Scientist: The site on this thioesterase domain-containing protein is a stretch of strands and an adjoining loop, where charged side chains, mostly glutamates, lie among valines and threonines. How does a nanobody satisfy those charges while covering the less polar surface between them?

The target is: MEMPDLTGGFVALLGLKFEEASADRVVISWQVRPELHQPFGIQHGGVYCSVVETAASVGGSLWLADRGTVVGVSNQTDFLRAVRDGELTAVGTPVHRGRSQQLWQVEITDADERLVARGQVRLQNLSRD

The starting nanobody is: EVQLVESGGGLVKPGGSLRLSCAASGFTPIVAYSAWFRQAPGKEREFVSKIFSTGTTRYADSVKGRFTISRDNAKNSLYLQMNSLRAEDTAVYYCARRVFFGNRPAGIWGQGTLVTVSS

Colleague: Burying a carboxylate costs it water, so a binder generally has to offer a hydrogen bond donor or a positive charge in return. All the structures and binding effects here are computed predictions, not experimental measurements. Numbering runs sequentially along each chain, with no antibody scheme. Each round makes a swap in the incumbent, the best nanobody so far.

Scientist: Does Asn103→Ser, in CDR3, improve the predicted affinity?

Colleague: No, predicted affinity drops. Asn103 makes a backbone hydrogen bond with the target's Thr93 and also bonds to the backbone of its Pro94. The serine variant has no reliable placement, so I can only infer that the shorter side chain fits this spot less well.

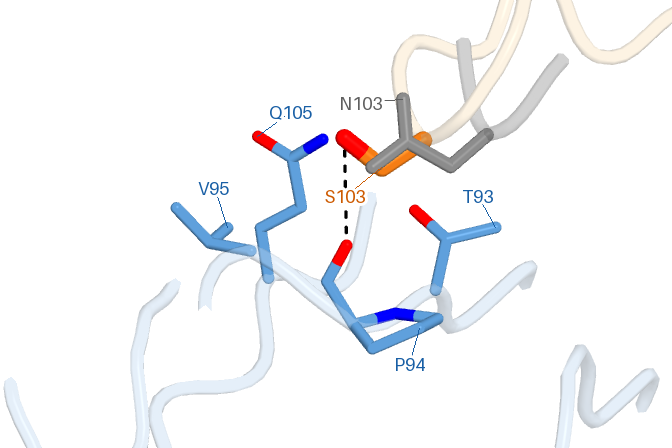
Asn103→Ser near target Thr93 and Pro94, with the old side chain gray, the new one orange and target residues blue. Only one of the repeated predictions is pictured each time, with dashes for its possible hydrogen bonds; the text follows the consensus of the predictions, so the two can differ.

Scientist: After Phe52→Val, in CDR2, is the nanobody expected to bind worse than the incumbent?

Colleague: Yes, it is expected to bind worse. The phenyl ring rests against the target's Glu19 and Val27. How the valine variant sits is uncertain, but a short, branched side chain probably cannot cover the same surface.

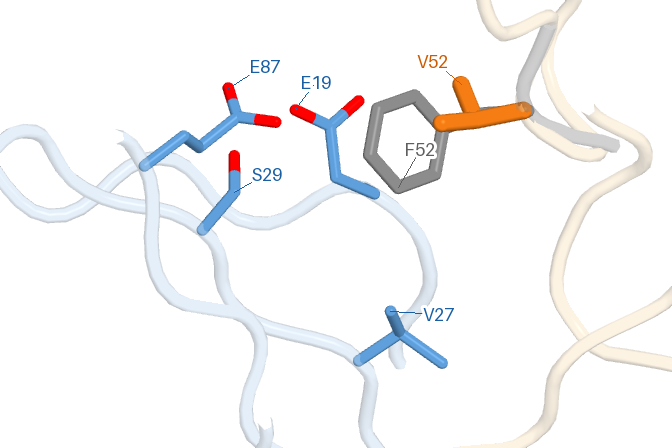
Phe52→Val laid onto the earlier design's pose, near target Glu19 and Val27.

Scientist: What is the verdict on Arg58→Lys, in CDR2: a help, a hindrance or neither?

Colleague: A predicted hindrance. Arg58 forms salt bridges with the target's Glu19 and Glu87 and a hydrogen bond with its Ser29, despite the like charge of target Lys17 nearby. Lysine keeps the charge, yet yields no convincing complex. That suggests the broad guanidinium group, which donates hydrogen bonds in several directions, matters too.

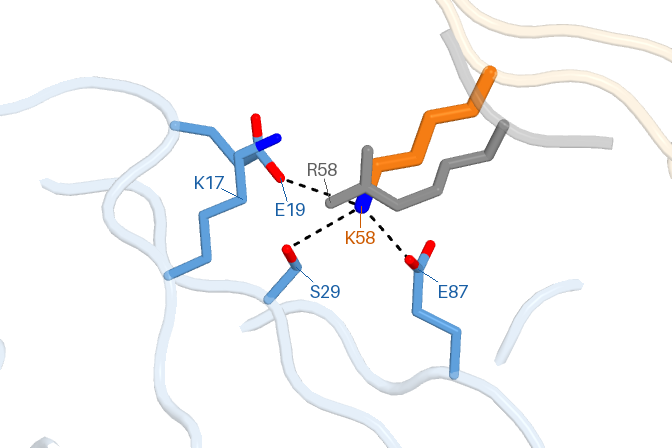
Arg58→Lys among target Lys17, Glu19, Ser29 and Glu87.

Scientist: Assume Arg104→Asp is introduced in CDR3. Is binding predicted to drop?

Colleague: Yes, it is predicted to drop. Arg104 only grazes the target's Gln105, and the variant cannot be placed with confidence, so direct contacts explain little. Turning a positive charge negative near an acidic surface may be the cost.

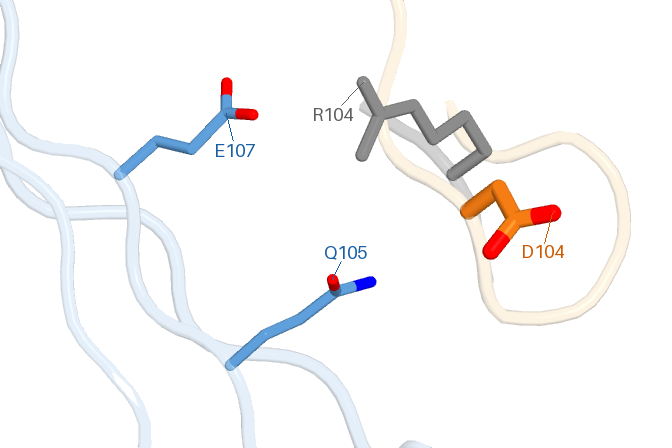
Arg104→Asp near target Gln105 and Glu107.

Scientist: Does Arg58→Glu raise the computed affinity?

Colleague: No, computed affinity falls. A carboxylate replaces the partner of the target's Glu19 and Glu87. No dependable bound structure emerges, but repulsion in place of attraction is a likely reason.

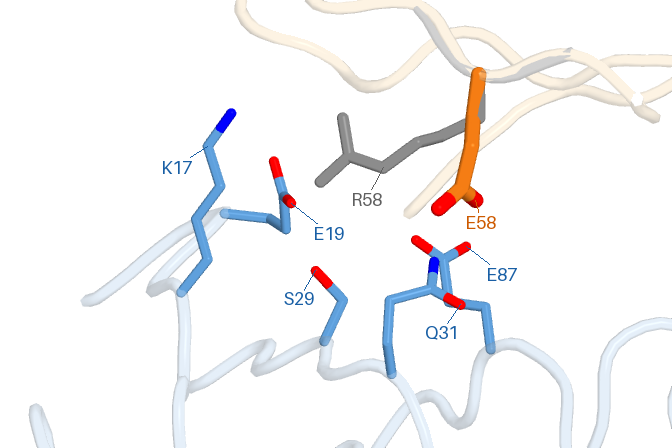
Arg58→Glu laid onto the earlier design's pose, near target Lys17, Glu19 and Glu87.

Scientist: Does Phe52→Met make a worse predicted binder than the incumbent?

Colleague: Yes, its modelled binding is worse. Methionine is hydrophobic and longer than valine, but this variant also lacks a trustworthy pose. Together, these swaps suggest that the surface at target Glu19 and Val27 prefers a flat, rigid ring to an aliphatic chain.

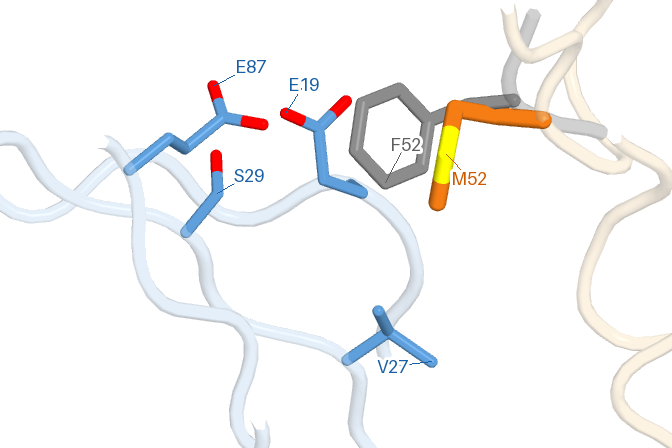
Phe52→Met beside target Glu19, Val27, Ser29 and Glu87.

Scientist: Is Pro105→Arg, in CDR3, a help, a hindrance or neither?

Colleague: A hindrance, by prediction. Pro105 lies against the target's Val91, and where arginine would go is unresolved. The swap probably gives up a compact nonpolar contact and proline's restraint on the loop, which extra positive charge does not repay.

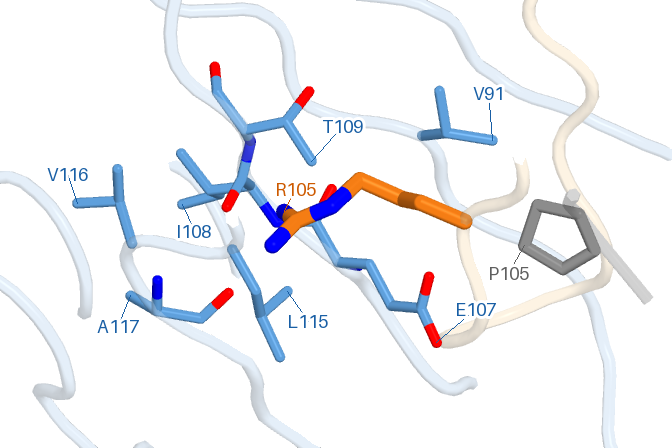
Pro105→Arg laid onto the earlier design's pose, near target Val91, Glu107 and Thr109.

Scientist: Suppose CDR3 takes Gly107→Thr. Is binding predicted to drop?

Colleague: No, it is predicted to rise by a large margin. Glycine has no consistent contact with the target, whereas threonine sits against target Glu113 and hydrogen bonds to it. The binder's Tyr33, Phe37 and Trp109 already surround that glutamate, so a hydroxyl plausibly helps satisfy a partly enclosed carboxylate. This variant becomes the incumbent.

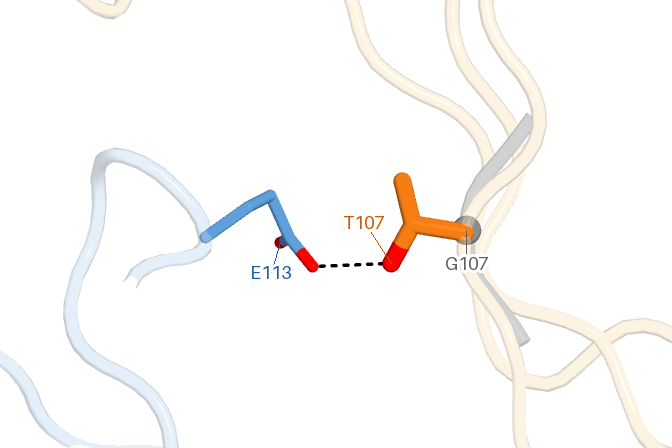
Gly107→Thr beside target Glu113.

Scientist: Does Thr54→Tyr, in CDR2, improve on that predicted affinity?

Colleague: No, predicted affinity drops. Thr54 just brushes the target's Glu19, while tyrosine spreads over its Met3, Glu19 and Glu20. The binder's Thr56 also gains contact and a hydrogen bond with Glu19. Those gains don't explain the decline, though a bulky ring may shield the acids from water without enough compensation.

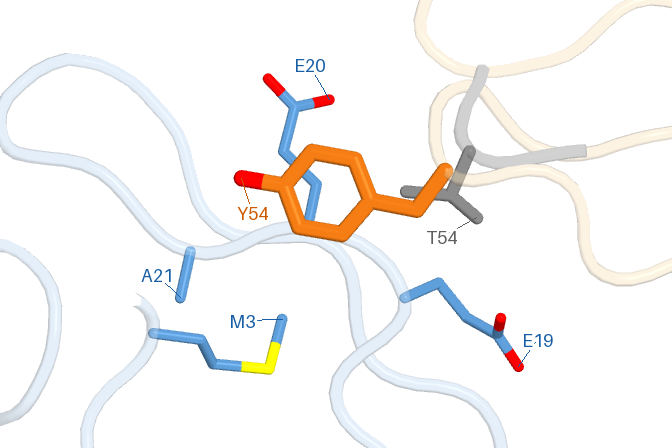
Thr54→Tyr near target Met3, Glu19 and Glu20.

Scientist: With Ser53→Asn, next door in CDR2, is the modelled binding worse than the incumbent's?

Colleague: No, it is modelled to bind better. Serine hydrogen bonds to the target's Glu20, which asparagine hardly touches. However, the binder's Thr54 now settles against target Glu19 and hydrogen bonds to it, so the benefit may come through the neighbor. Asn53 is carried forward with Thr107.

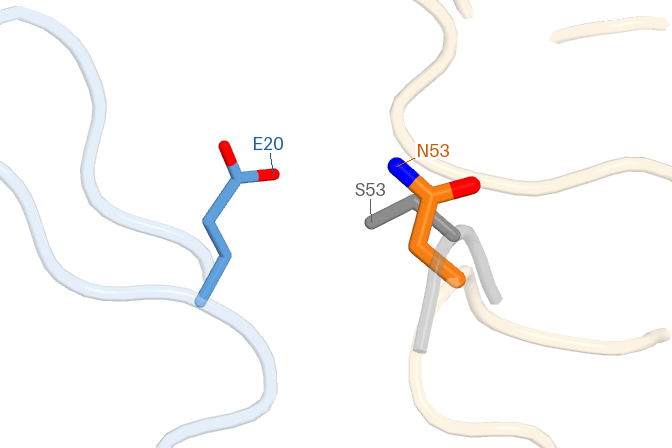
Ser53→Asn beside target Glu20.

Scientist: How do you judge Phe100→Leu, in CDR3: help, hindrance or neither?

Colleague: A computed hindrance. Phe100 covers the target's Arg25, Val91 and Thr93, and leucine loses Val91. Elsewhere, binder Asn53 gains a hydrogen bond to target Glu20 and binder Arg104 a salt bridge to target Glu107, while binder Thr54 loses its bond to target Glu19. I infer that the reduced coverage and that lost bond outweigh the gains.

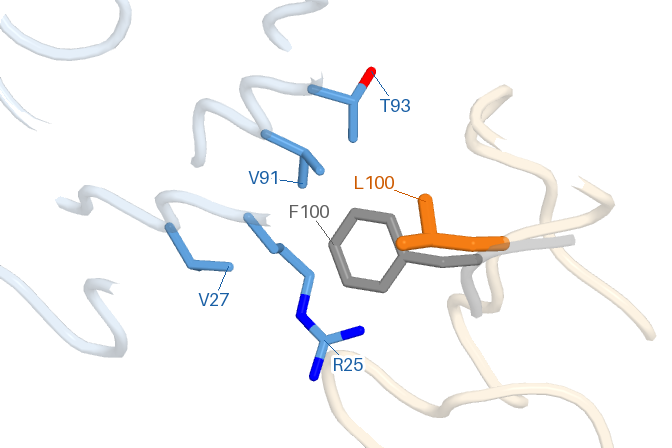
Phe100→Leu among target Arg25, Val27, Val91 and Thr93.

Scientist: Assume Arg58→Glu goes into the present incumbent. Is a drop predicted?

Colleague: Yes, a steep drop is predicted. Arg58 still bridges the target's Glu19 and Glu87 in the incumbent, and the glutamate variant again finds no credible pose. The swaps retained so far apparently cannot offset an acid facing other acids.

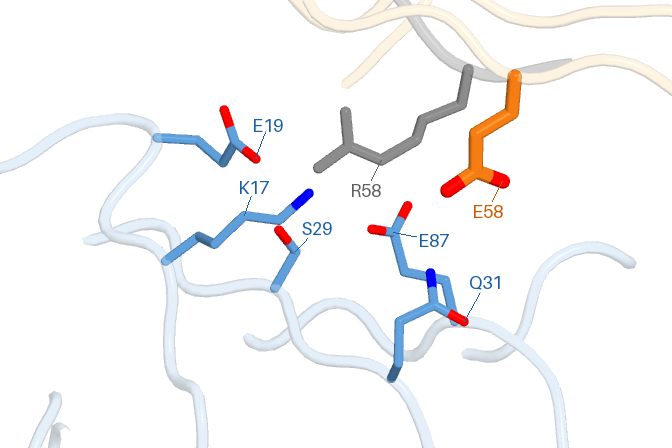
Arg58→Glu near target Lys17, Glu19, Ser29 and Glu87.

Scientist: Does Ile30→Gln, in CDR1, improve the expected affinity?

Colleague: No, expected affinity falls. Isoleucine leans on the target's Arg25, and glutamine keeps that contact and adds a hydrogen bond, so the contacts alone don't account for it. Perhaps the new bond merely replaces bonds to water, while isoleucine better suits the nonpolar part of the arginine.

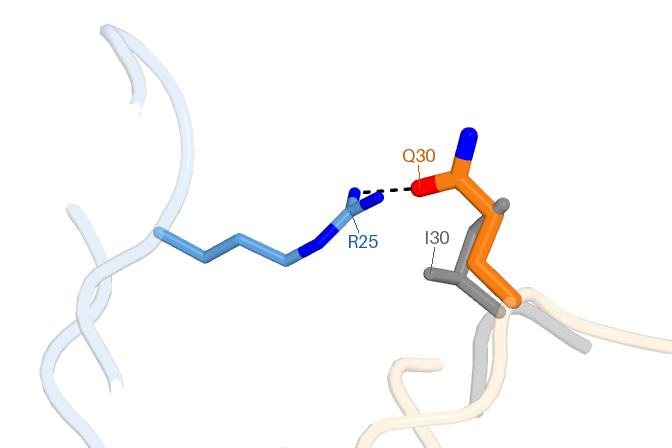
Ile30→Gln beside target Arg25.

Scientist: Is predicted binding worse than the incumbent's after Arg98→Tyr, in CDR3?

Colleague: Yes, it is predicted to be far worse. Arg98 forms a salt bridge with the target's Glu107, which neutral tyrosine cannot reproduce. The variant's placement is unreliable, but leaving that acid without its countercharge is a plausible cause.

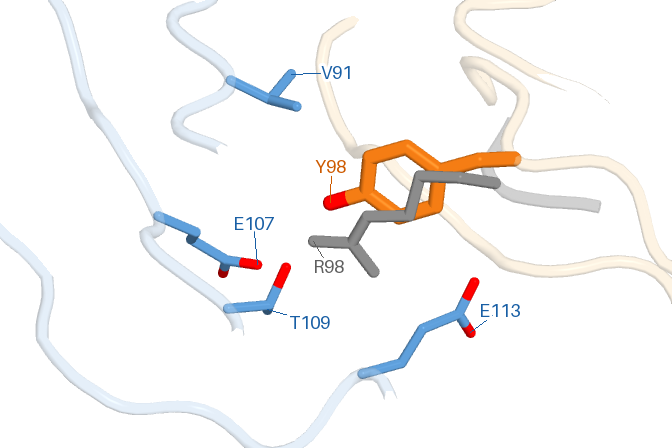
Arg98→Tyr near target Val91, Glu107, Thr109 and Glu113.

Scientist: And Thr54→Ser, in CDR2: a help, a hindrance or neither?

Colleague: A predicted help. Serine keeps threonine's contact and hydrogen bond with the target's Glu19. Binder Phe52 now reaches target Thr89, and binder Phe100 reaches target Val27. Against that, binder Arg58 loses its salt bridge to Glu19, and binder Pro105 its contact with target Glu107. Shedding a methyl may let the rings settle closer, which would also fit bulky tyrosine faring worse here. The swap is kept.

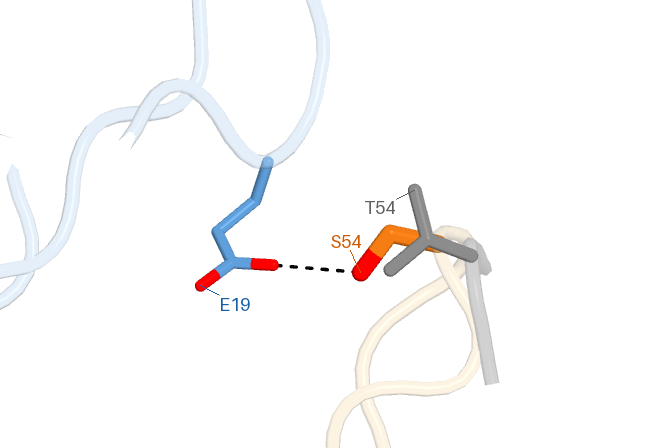
Thr54→Ser beside target Glu19.

Scientist: Which design ranks best across the rounds?

Colleague: The one carrying Ser53→Asn/Thr54→Ser/Gly107→Thr. It is predicted to bind far better than the start, and its interface is modelled with confidence.

Its sequence is: EVQLVESGGGLVKPGGSLRLSCAASGFTPIVAYSAWFRQAPGKEREFVSKIFNSGTTRYADSVKGRFTISRDNAKNSLYLQMNSLRAEDTAVYYCARRVFFGNRPATIWGQGTLVTVSS

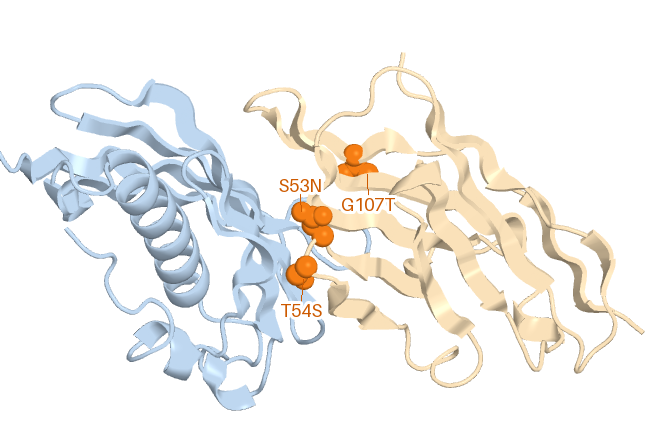
The whole final complex, with the target pale blue, the binder pale orange and the side chains of Ser53→Asn/Thr54→Ser/Gly107→Thr as orange spheres.

Scientist: So what does this target want from a binder?

Colleague: The predictions favor well-placed partners for its acids. The binder's Arg58 and Lys50 pair with target Glu87, and the binder's Arg98 with target Glu107. Small hydroxyl side chains serve other glutamates: binder Thr107 at target Glu113, and binder Ser54 and Thr56 at target Glu19. Asparagine is favored over serine at binder position 53, apparently indirectly.

Between the charges, the predictions favor aromatic rings at binder positions 52 and 100, over the target's valines and threonines, along with the binder's Ile30, Asn103 and Pro105. Its Tyr33, Phe37, Phe47 and Trp109 cover the target loop from Ala111 to Glu113, although no swap tests them, Lys50 or Thr56.

On the binder, the predictions argue against acids at 58 or 104, lysine at 58, tyrosine at 54 or 98, arginine at 105, and aliphatic replacements for the rings at 52 and 100. They also caution against judging a swap by its added contacts alone, since a side chain can gain a hydrogen bond while the design as a whole ranks lower.